Client: My target is the Activator of Hsp90 ATPase homologue 1/2-like C-terminal domain-containing protein from Jiulongibacter sediminis.

Target sequence: MSKPLIISRQYKHSPEKIYDAFASAEALGAWWGPAGMGLNVLAHDFTPGGKFHYTMEMGEQISYGIMEFISMKRPTEIQWLNSFADGKGNKIKPPFAAEFPLEIHNTVNLEANKEGTLLTIKGVPYNATEEEIAFFEGMFEGMNQGFSGTFDQLESYLSKL

Starting minibinder, 63 residues: EETEEEKRKRREREATIEKMVDFVLKAERKRLKKAGFSDEEADEILKKLRKTVYRYVKRFMYF

Predicted starting complex, target first:
């Protein structure tokens, strides 16, 4: 059983505003990718079973990613399977980290409060081996830092609306 | 013009990235050894891979 990755961030924005930043191809494409990496949206279908398929360019290196949406309940919850992908939308592992889980099940919860919204993301490896679970847990420090940057990008996006 | 606080945060991020790179390379080394590579062969492969692993670790951190 994997320990979940759990990260929370307080925003001074409504749950609806934050939720809608996931639901729009333009919005998600604008904030999901970190500054300095080009992100291009190849597809965005915000329905159960639909996919957000994108490129991420870092100089000469290109990678693909996919969110496969599982469920969404506006404005409180979104669930998806997150994975690396190829250009055709097939889920793949990275070329050197065989123990990286193919899919990570992410749940975002948006809880309204007096100061705005508390966003909590929970990530667990999906259908993962013990080796993949251990690798995922070994990456927690790095993933915490990475998601902190991603959530800063979300704040920047929301502040410009 | 980076402030002293911004320099400190940048160094912290860089240190975390390096730790994650070492973690990934250690796992990769075990795989290479299991596939039959000698210690010397594995070390040479990983030395060549470090820059690529560094970029992927940064990608993993931005899910």
């Amino acid at each position: 059983m994997s320990k979940p990755l759990i990260i929370s961030r307080q925003y001074k924005h409504s749950p609806e505003k934050i939720y809608d930043a996931f639901a729009s191809a333009e919005a998600l494409g604008a904030w999901w990718g970190p500054a300095g990496m080009g992100l291009n949206v190849l597809a965005h279908d915000f329905t159960p079973g639909g996919k957000f398929h994108y490129t991420m360019e870092m100089g000469e290196q290109i990678s693909y990613g996919i969110m496969e949406f599982i469920s969404m309940k506006r404005p409180t919850e979104i669930q998806w399977l997150n994975s690396f992908a190829d250009g055709k939308g097939n889920k793949i592992k990275p070329p050197f980290a065989a123990e990286f889980p193919l899919e990570i099940h992410n749940t975002v919860n948006l809880e309204a409060n007096k100061e705005g919204t508390l966003l909590t993301i929970k990530g667990v490896p999906y259908n993962a081996t013990e080796e993949e679970i251990a690798f995922f847990e070994g990456m927690f420090e790095g993933m915490n830092q990475g998601f902190s940057g991603t959530f800063d990008q979300l704040e920047s996006y929301l502040s410009k609306l | 013009e980076e402030t002293e606080e911004e320099k400190r945060k940048r160094r912290e991020r860089e240190a975390t990235i390096e730790k994650m790179v070492d973690f990934v390379l250690k796992a990769e080394r075990k795989r290479l050894k299991k596939a039959g590579f000698s210690d010397e062969e594995a070390d040479e492969i990983l030395k060549k891979l470090r820059k690529t692993v560094y970029r992927y670790v940064k990608r993993f951190m931005y899910f």

Where does the binder sit?

Consultant: Its two helices cover a largely hydrophobic site formed by a target helix around M139, strands around F84 and loops bearing P34 and F96. All structures and outcomes here are computed, not measured, so real binding may differ.

Client: Binder V24 touches target F96, and binder F63 touches target N82, F84, F100 and I104. Does V24Y/F63V enhance binding?

Consultant: No, predicted binding is greatly diminished, with no reliable placement of the binder. Crowding by tyrosine or loss of the phenylalanine ring could be responsible.

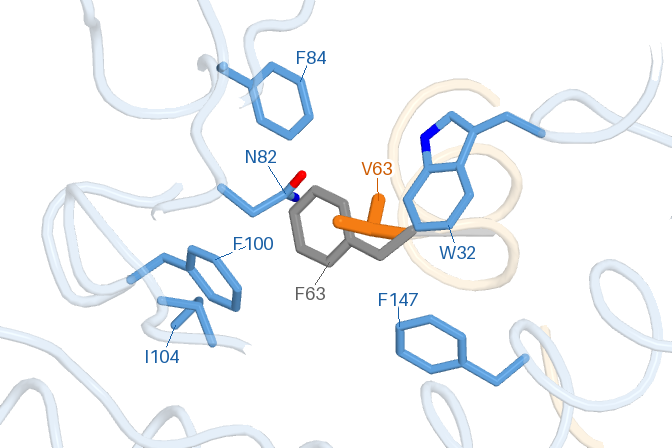
F63V near target F84, F100 and I104, with the old side chain gray, the new one orange and target residues blue. Only one of the repeated predictions is pictured each time, with dashes for its possible hydrogen bonds; only those that persist from model to model count as bonds in the text.

Client: Binder E28 contacts target F96, as does binder Y56, which also meets target F84, P94 and P95. Tell me what E28Q/Y56W does to affinity.

Consultant: It leaves predicted affinity about unchanged. Glutamine adds a hydrogen bond to target F96's backbone, and tryptophan one to target Q61 while leaving F84 and P94. Gains and losses may cancel, and the start remains the current lead.

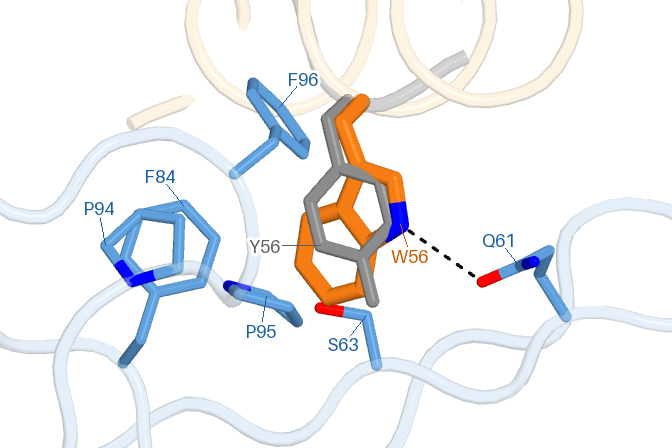
Y56W near target Q61, P95 and F96.

Client: Binder R55 grazes target M58 and Q61. Would R55L outcompete the current lead?

Consultant: Yes, the model suggests it would. Leucine settles against target M58, whose greasy side chain probably prefers a nonpolar neighbour to a charged one. R55L is carried forward.

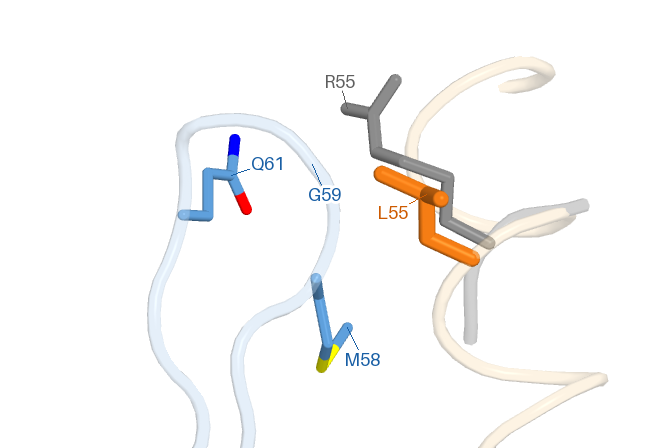
R55L near target M58 and Q61.

Client: Binder Y56 lies against target M58, F84 and P94 through F96, while binder K58 brushes target P34 and M37. Is binding enhanced by Y56D/K58A?

Consultant: No, it is expected to fall sharply. Aspartate retains only target F96, and alanine makes glancing contacts. Either shortened side chain could be the cause.

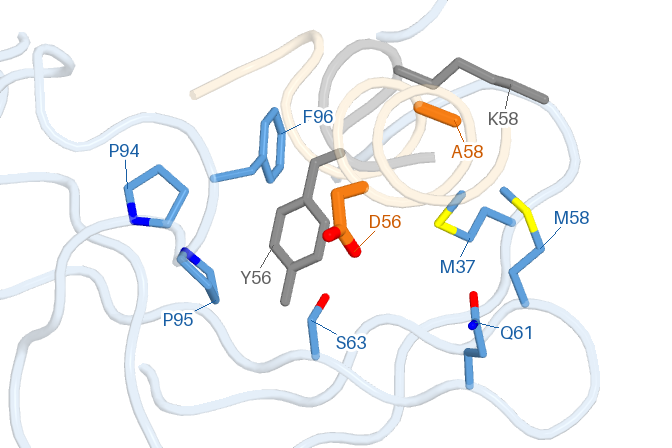
Y56D/K58A near target M37, M58 and F96.

Client: Binder V53 touches target F96, binder R59 hydrogen-bonds to target Y54, and binder F63 meets target F84, F100 and I104. What does V53T/R59K/F63S do to affinity?

Consultant: It lowers predicted affinity greatly, and the binder shifts. Threonine loses steady contact, lysine bonds to target Q61 instead, and serine lies against target M56. No single replacement can be blamed.

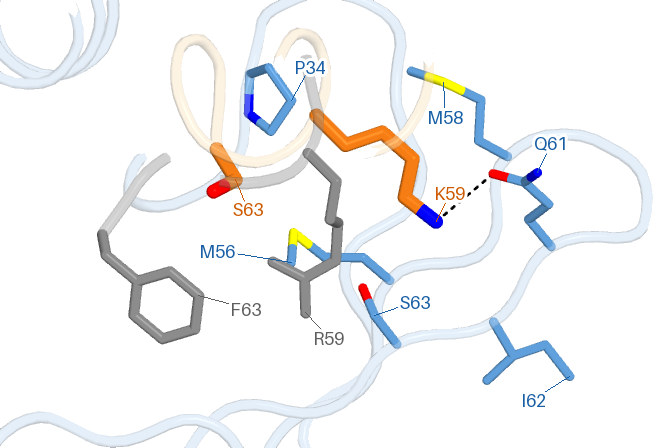
F63S and R59K near target M56, M58 and Q61, with the earlier binder superimposed.

Client: Binder V24 contacts target F96 and F135, binder A27 target F135, and binder L55 target M58. Would V24P/A27P/L55H outcompete the current lead?

Consultant: No, it is predicted to lose badly, with no dependable pose. Proline cannot donate a backbone hydrogen bond, so two probably disrupt the first helix. Histidine's share is unknown.

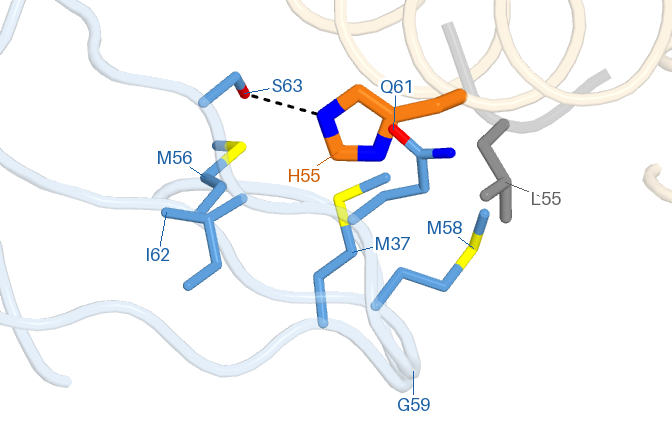
L55H near target M56, M58 and Q61.

Client: With binder V24 against target F96 and F135, does V24L alone enhance binding?

Consultant: No, computed binding is much diminished. Leucine keeps target F135 but loses F96, and binder Y62 loses a hydrogen bond to target G146. The space seems to suit valine's compact shape.

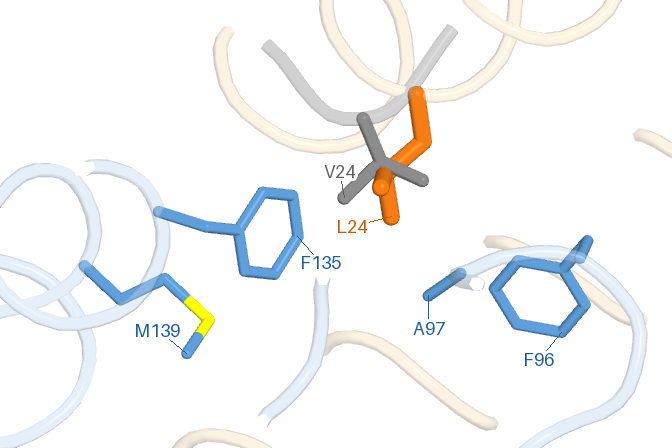
V24L near target F96 and F135.

Client: Binder M61 touches target G142, Q145 and G146; binder F63 touches target N82 through F84, F100 and I104. Tell me what M61L/F63S does to affinity.

Consultant: It raises predicted affinity, and both replacements stay. Leucine meets target M139, G142 and M143, forming a backbone hydrogen bond with F147. Serine touches target W32 and bonds through its backbone to N82, while binder R13 gains target S148 and D152. The pair may seat the helix end better, though F63S also appeared in a poorer combination.

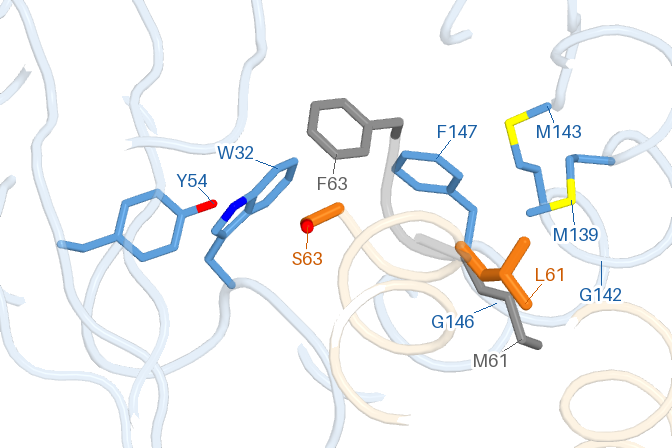
M61L/F63S near target W32, M143 and F147.

Client: Binder R31 forms a salt bridge with target E99, binder Y56 covers target F84 and P94 through F96, and binder R59 bonds to target Y54, S63 and Y64. Would R31W/Y56M/R59Q outcompete the current lead?

Consultant: No, the prediction has it far behind, in a shifted pose. Tryptophan hardly reaches target E99, methionine keeps only P95 and F96, and glutamine retains target S63 but loses Y54 and Y64. Removing both arginines' polar links plausibly contributes.

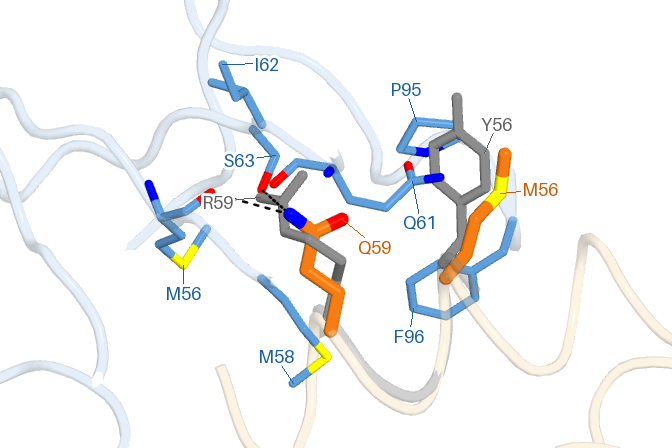
R59Q and Y56M near target Q61, S63 and F96, with the earlier binder superimposed.

Client: Binder S63 touches target W32 and bonds to N82. Is binding enhanced by S63K?

Consultant: No, modelled binding drops steeply. Lysine reaches target W32, Y54 and M56, but the N82 bond disappears, as does binder L61's bond to target F147. A long, charged side chain may unseat the helix end.

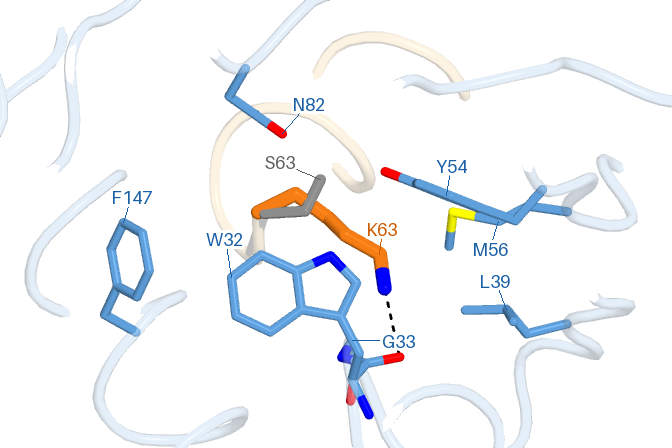
S63K near target W32, Y54 and M56.

Client: Binder K51 skims target Q61, binder T52 touches target F96, and binder Y56 covers target F84 and P94 through F96. What does K51P/T52Q/Y56D do to affinity?

Consultant: It raises it, by prediction, and all three are carried forward. Proline and glutamine meet target Q61, glutamine bonds to I62's backbone, and aspartate bonds to target S63. Binder L55 also gains target M56 and E57. The helix seems to sit closer to the strands, although no replacement earns individual credit.

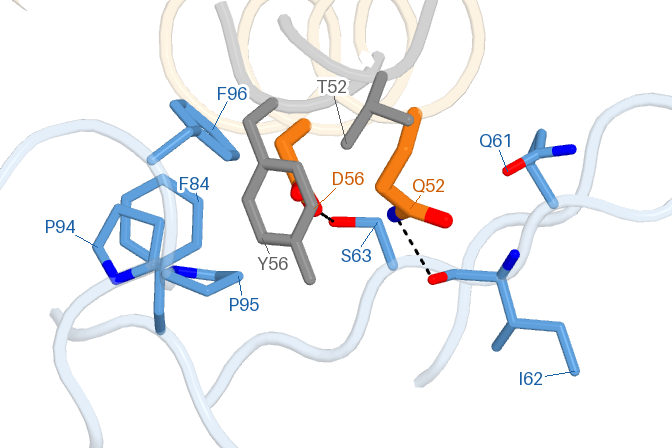
Y56D and T52Q near target Q61, I62 and S63.

Client: Binder K58 now rests on target P34 and M37. Would K58A outcompete the current lead?

Consultant: No, it is expected to lose heavily. Alanine keeps target M37 but loses P34, suggesting that lysine's long hydrocarbon stem matters. That might also explain the Y56D/K58A result.

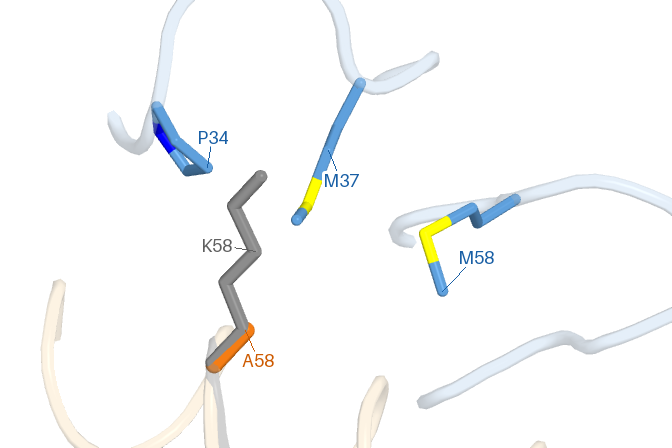
K58A near target P34 and M37.

Client: Binder Y62 touches target G33, P34, G146 and G149, and its backbone bonds to T150. Does Y62G enhance binding?

Consultant: No, predicted binding is severely diminished. Glycine scarcely reaches target P34, the binder moves, and binder R13 loses target S148 and D152. The ring probably wedges between the target's loop and helix.

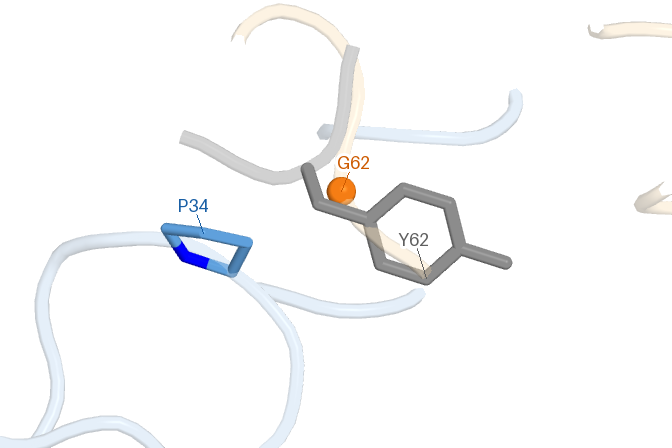
Y62G near target P34, with the earlier binder superimposed.

Client: Binder E28 lies against target F96. Tell me what E28V does to affinity.

Consultant: It lowers computed affinity greatly. Valine makes no lasting contact, and the pose changes. Since glutamine was tolerated in E28Q/Y56W, reach may matter more than charge.

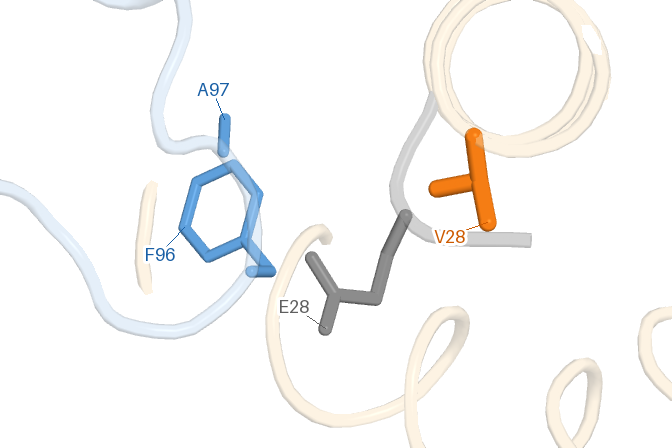
E28V near target F96 and A97.

Client: Binder K19 pairs with target E141, binder L55 spans target M37 and the strands around M58, and binder S63 meets target W32, Y54 and N82. Would K19Q/L55M/S63E outcompete the current lead?

Consultant: No, the model puts it far behind and finds no trustworthy pose. Losing the salt bridge or crowding the helix end could contribute, but the causes remain unresolved.

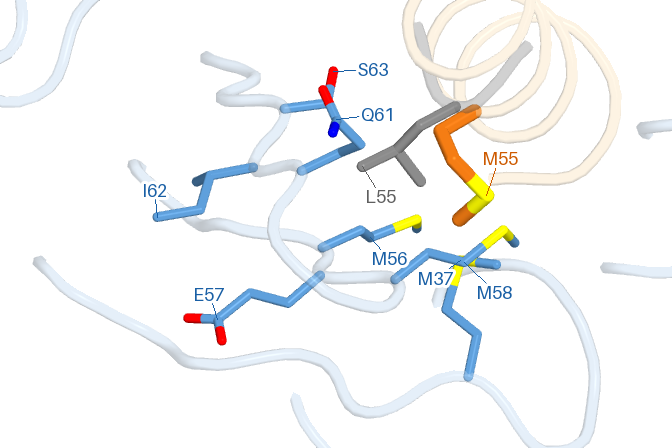
L55M near target M56, M58 and Q61, with the variant laid onto the earlier pose.

Client: Binder K19 pairs with target E141, and binder Y62 lies between target P34 and G149. Is binding enhanced by K19R/Y62G?

Consultant: No, it is predicted to weaken greatly. Arginine preserves the salt bridge, but glycine leaves little contact and the binder shifts. Y62G alone behaves similarly, so the missing ring is the likely cause.

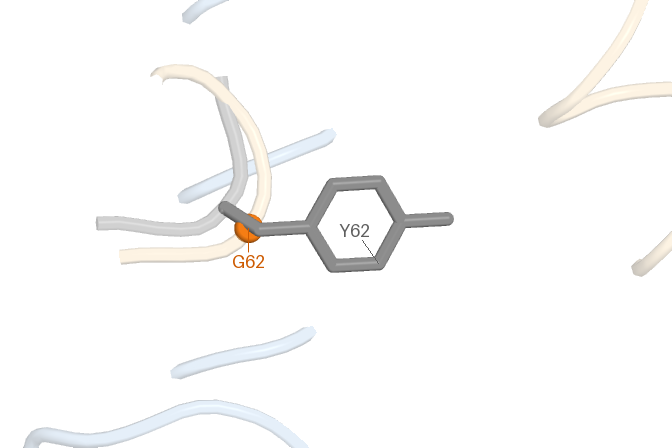
Y62G with the earlier binder superimposed and no target residue close enough to draw.

Client: Which design is best overall?

Consultant: The one carrying K51P/T52Q/R55L/Y56D/M61L/F63S. Its interface is confidently modelled, and its predicted binding is far better than the start's.

Final sequence: EETEEEKRKRREREATIEKMVDFVLKAERKRLKKAGFSDEEADEILKKLRPQVYLDVKRFLYS

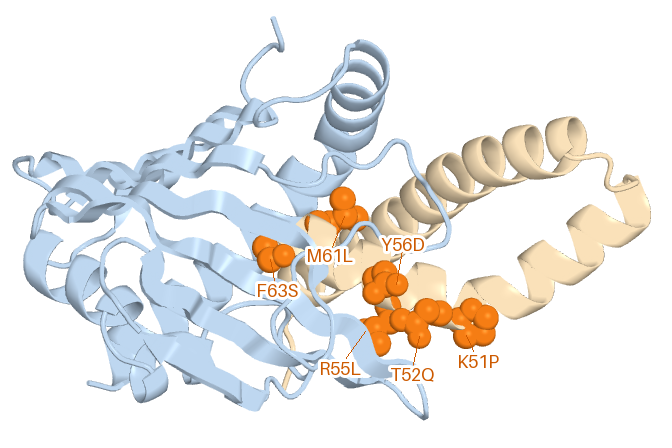
The final complex, target pale blue and binder pale orange, with changed side chains as orange spheres.

Client: What does this target want from a binder?

Consultant: The predictions favor a hydrophobic centre, with binder M20, F23, V24, F60 and L61 around target M139 and its neighbours. They favor leucine at binder position 55 against target M58, a long side chain at 58 against target P34, and tyrosine at 62 between loop and helix. Binder E28 supplies reach to target F96.

Around that centre, binder R13, K19 and R31 pair with target D152, E141 and E99, while binder R59 bonds to the strands, though these were never tested singly. Binder P51, Q52 and D56 are favored as a group, as are L61 and S63.

The predictions argue against enlarging binder V24, trimming E28, K58 or Y62, putting lysine at 63, and probably placing prolines within the first helix.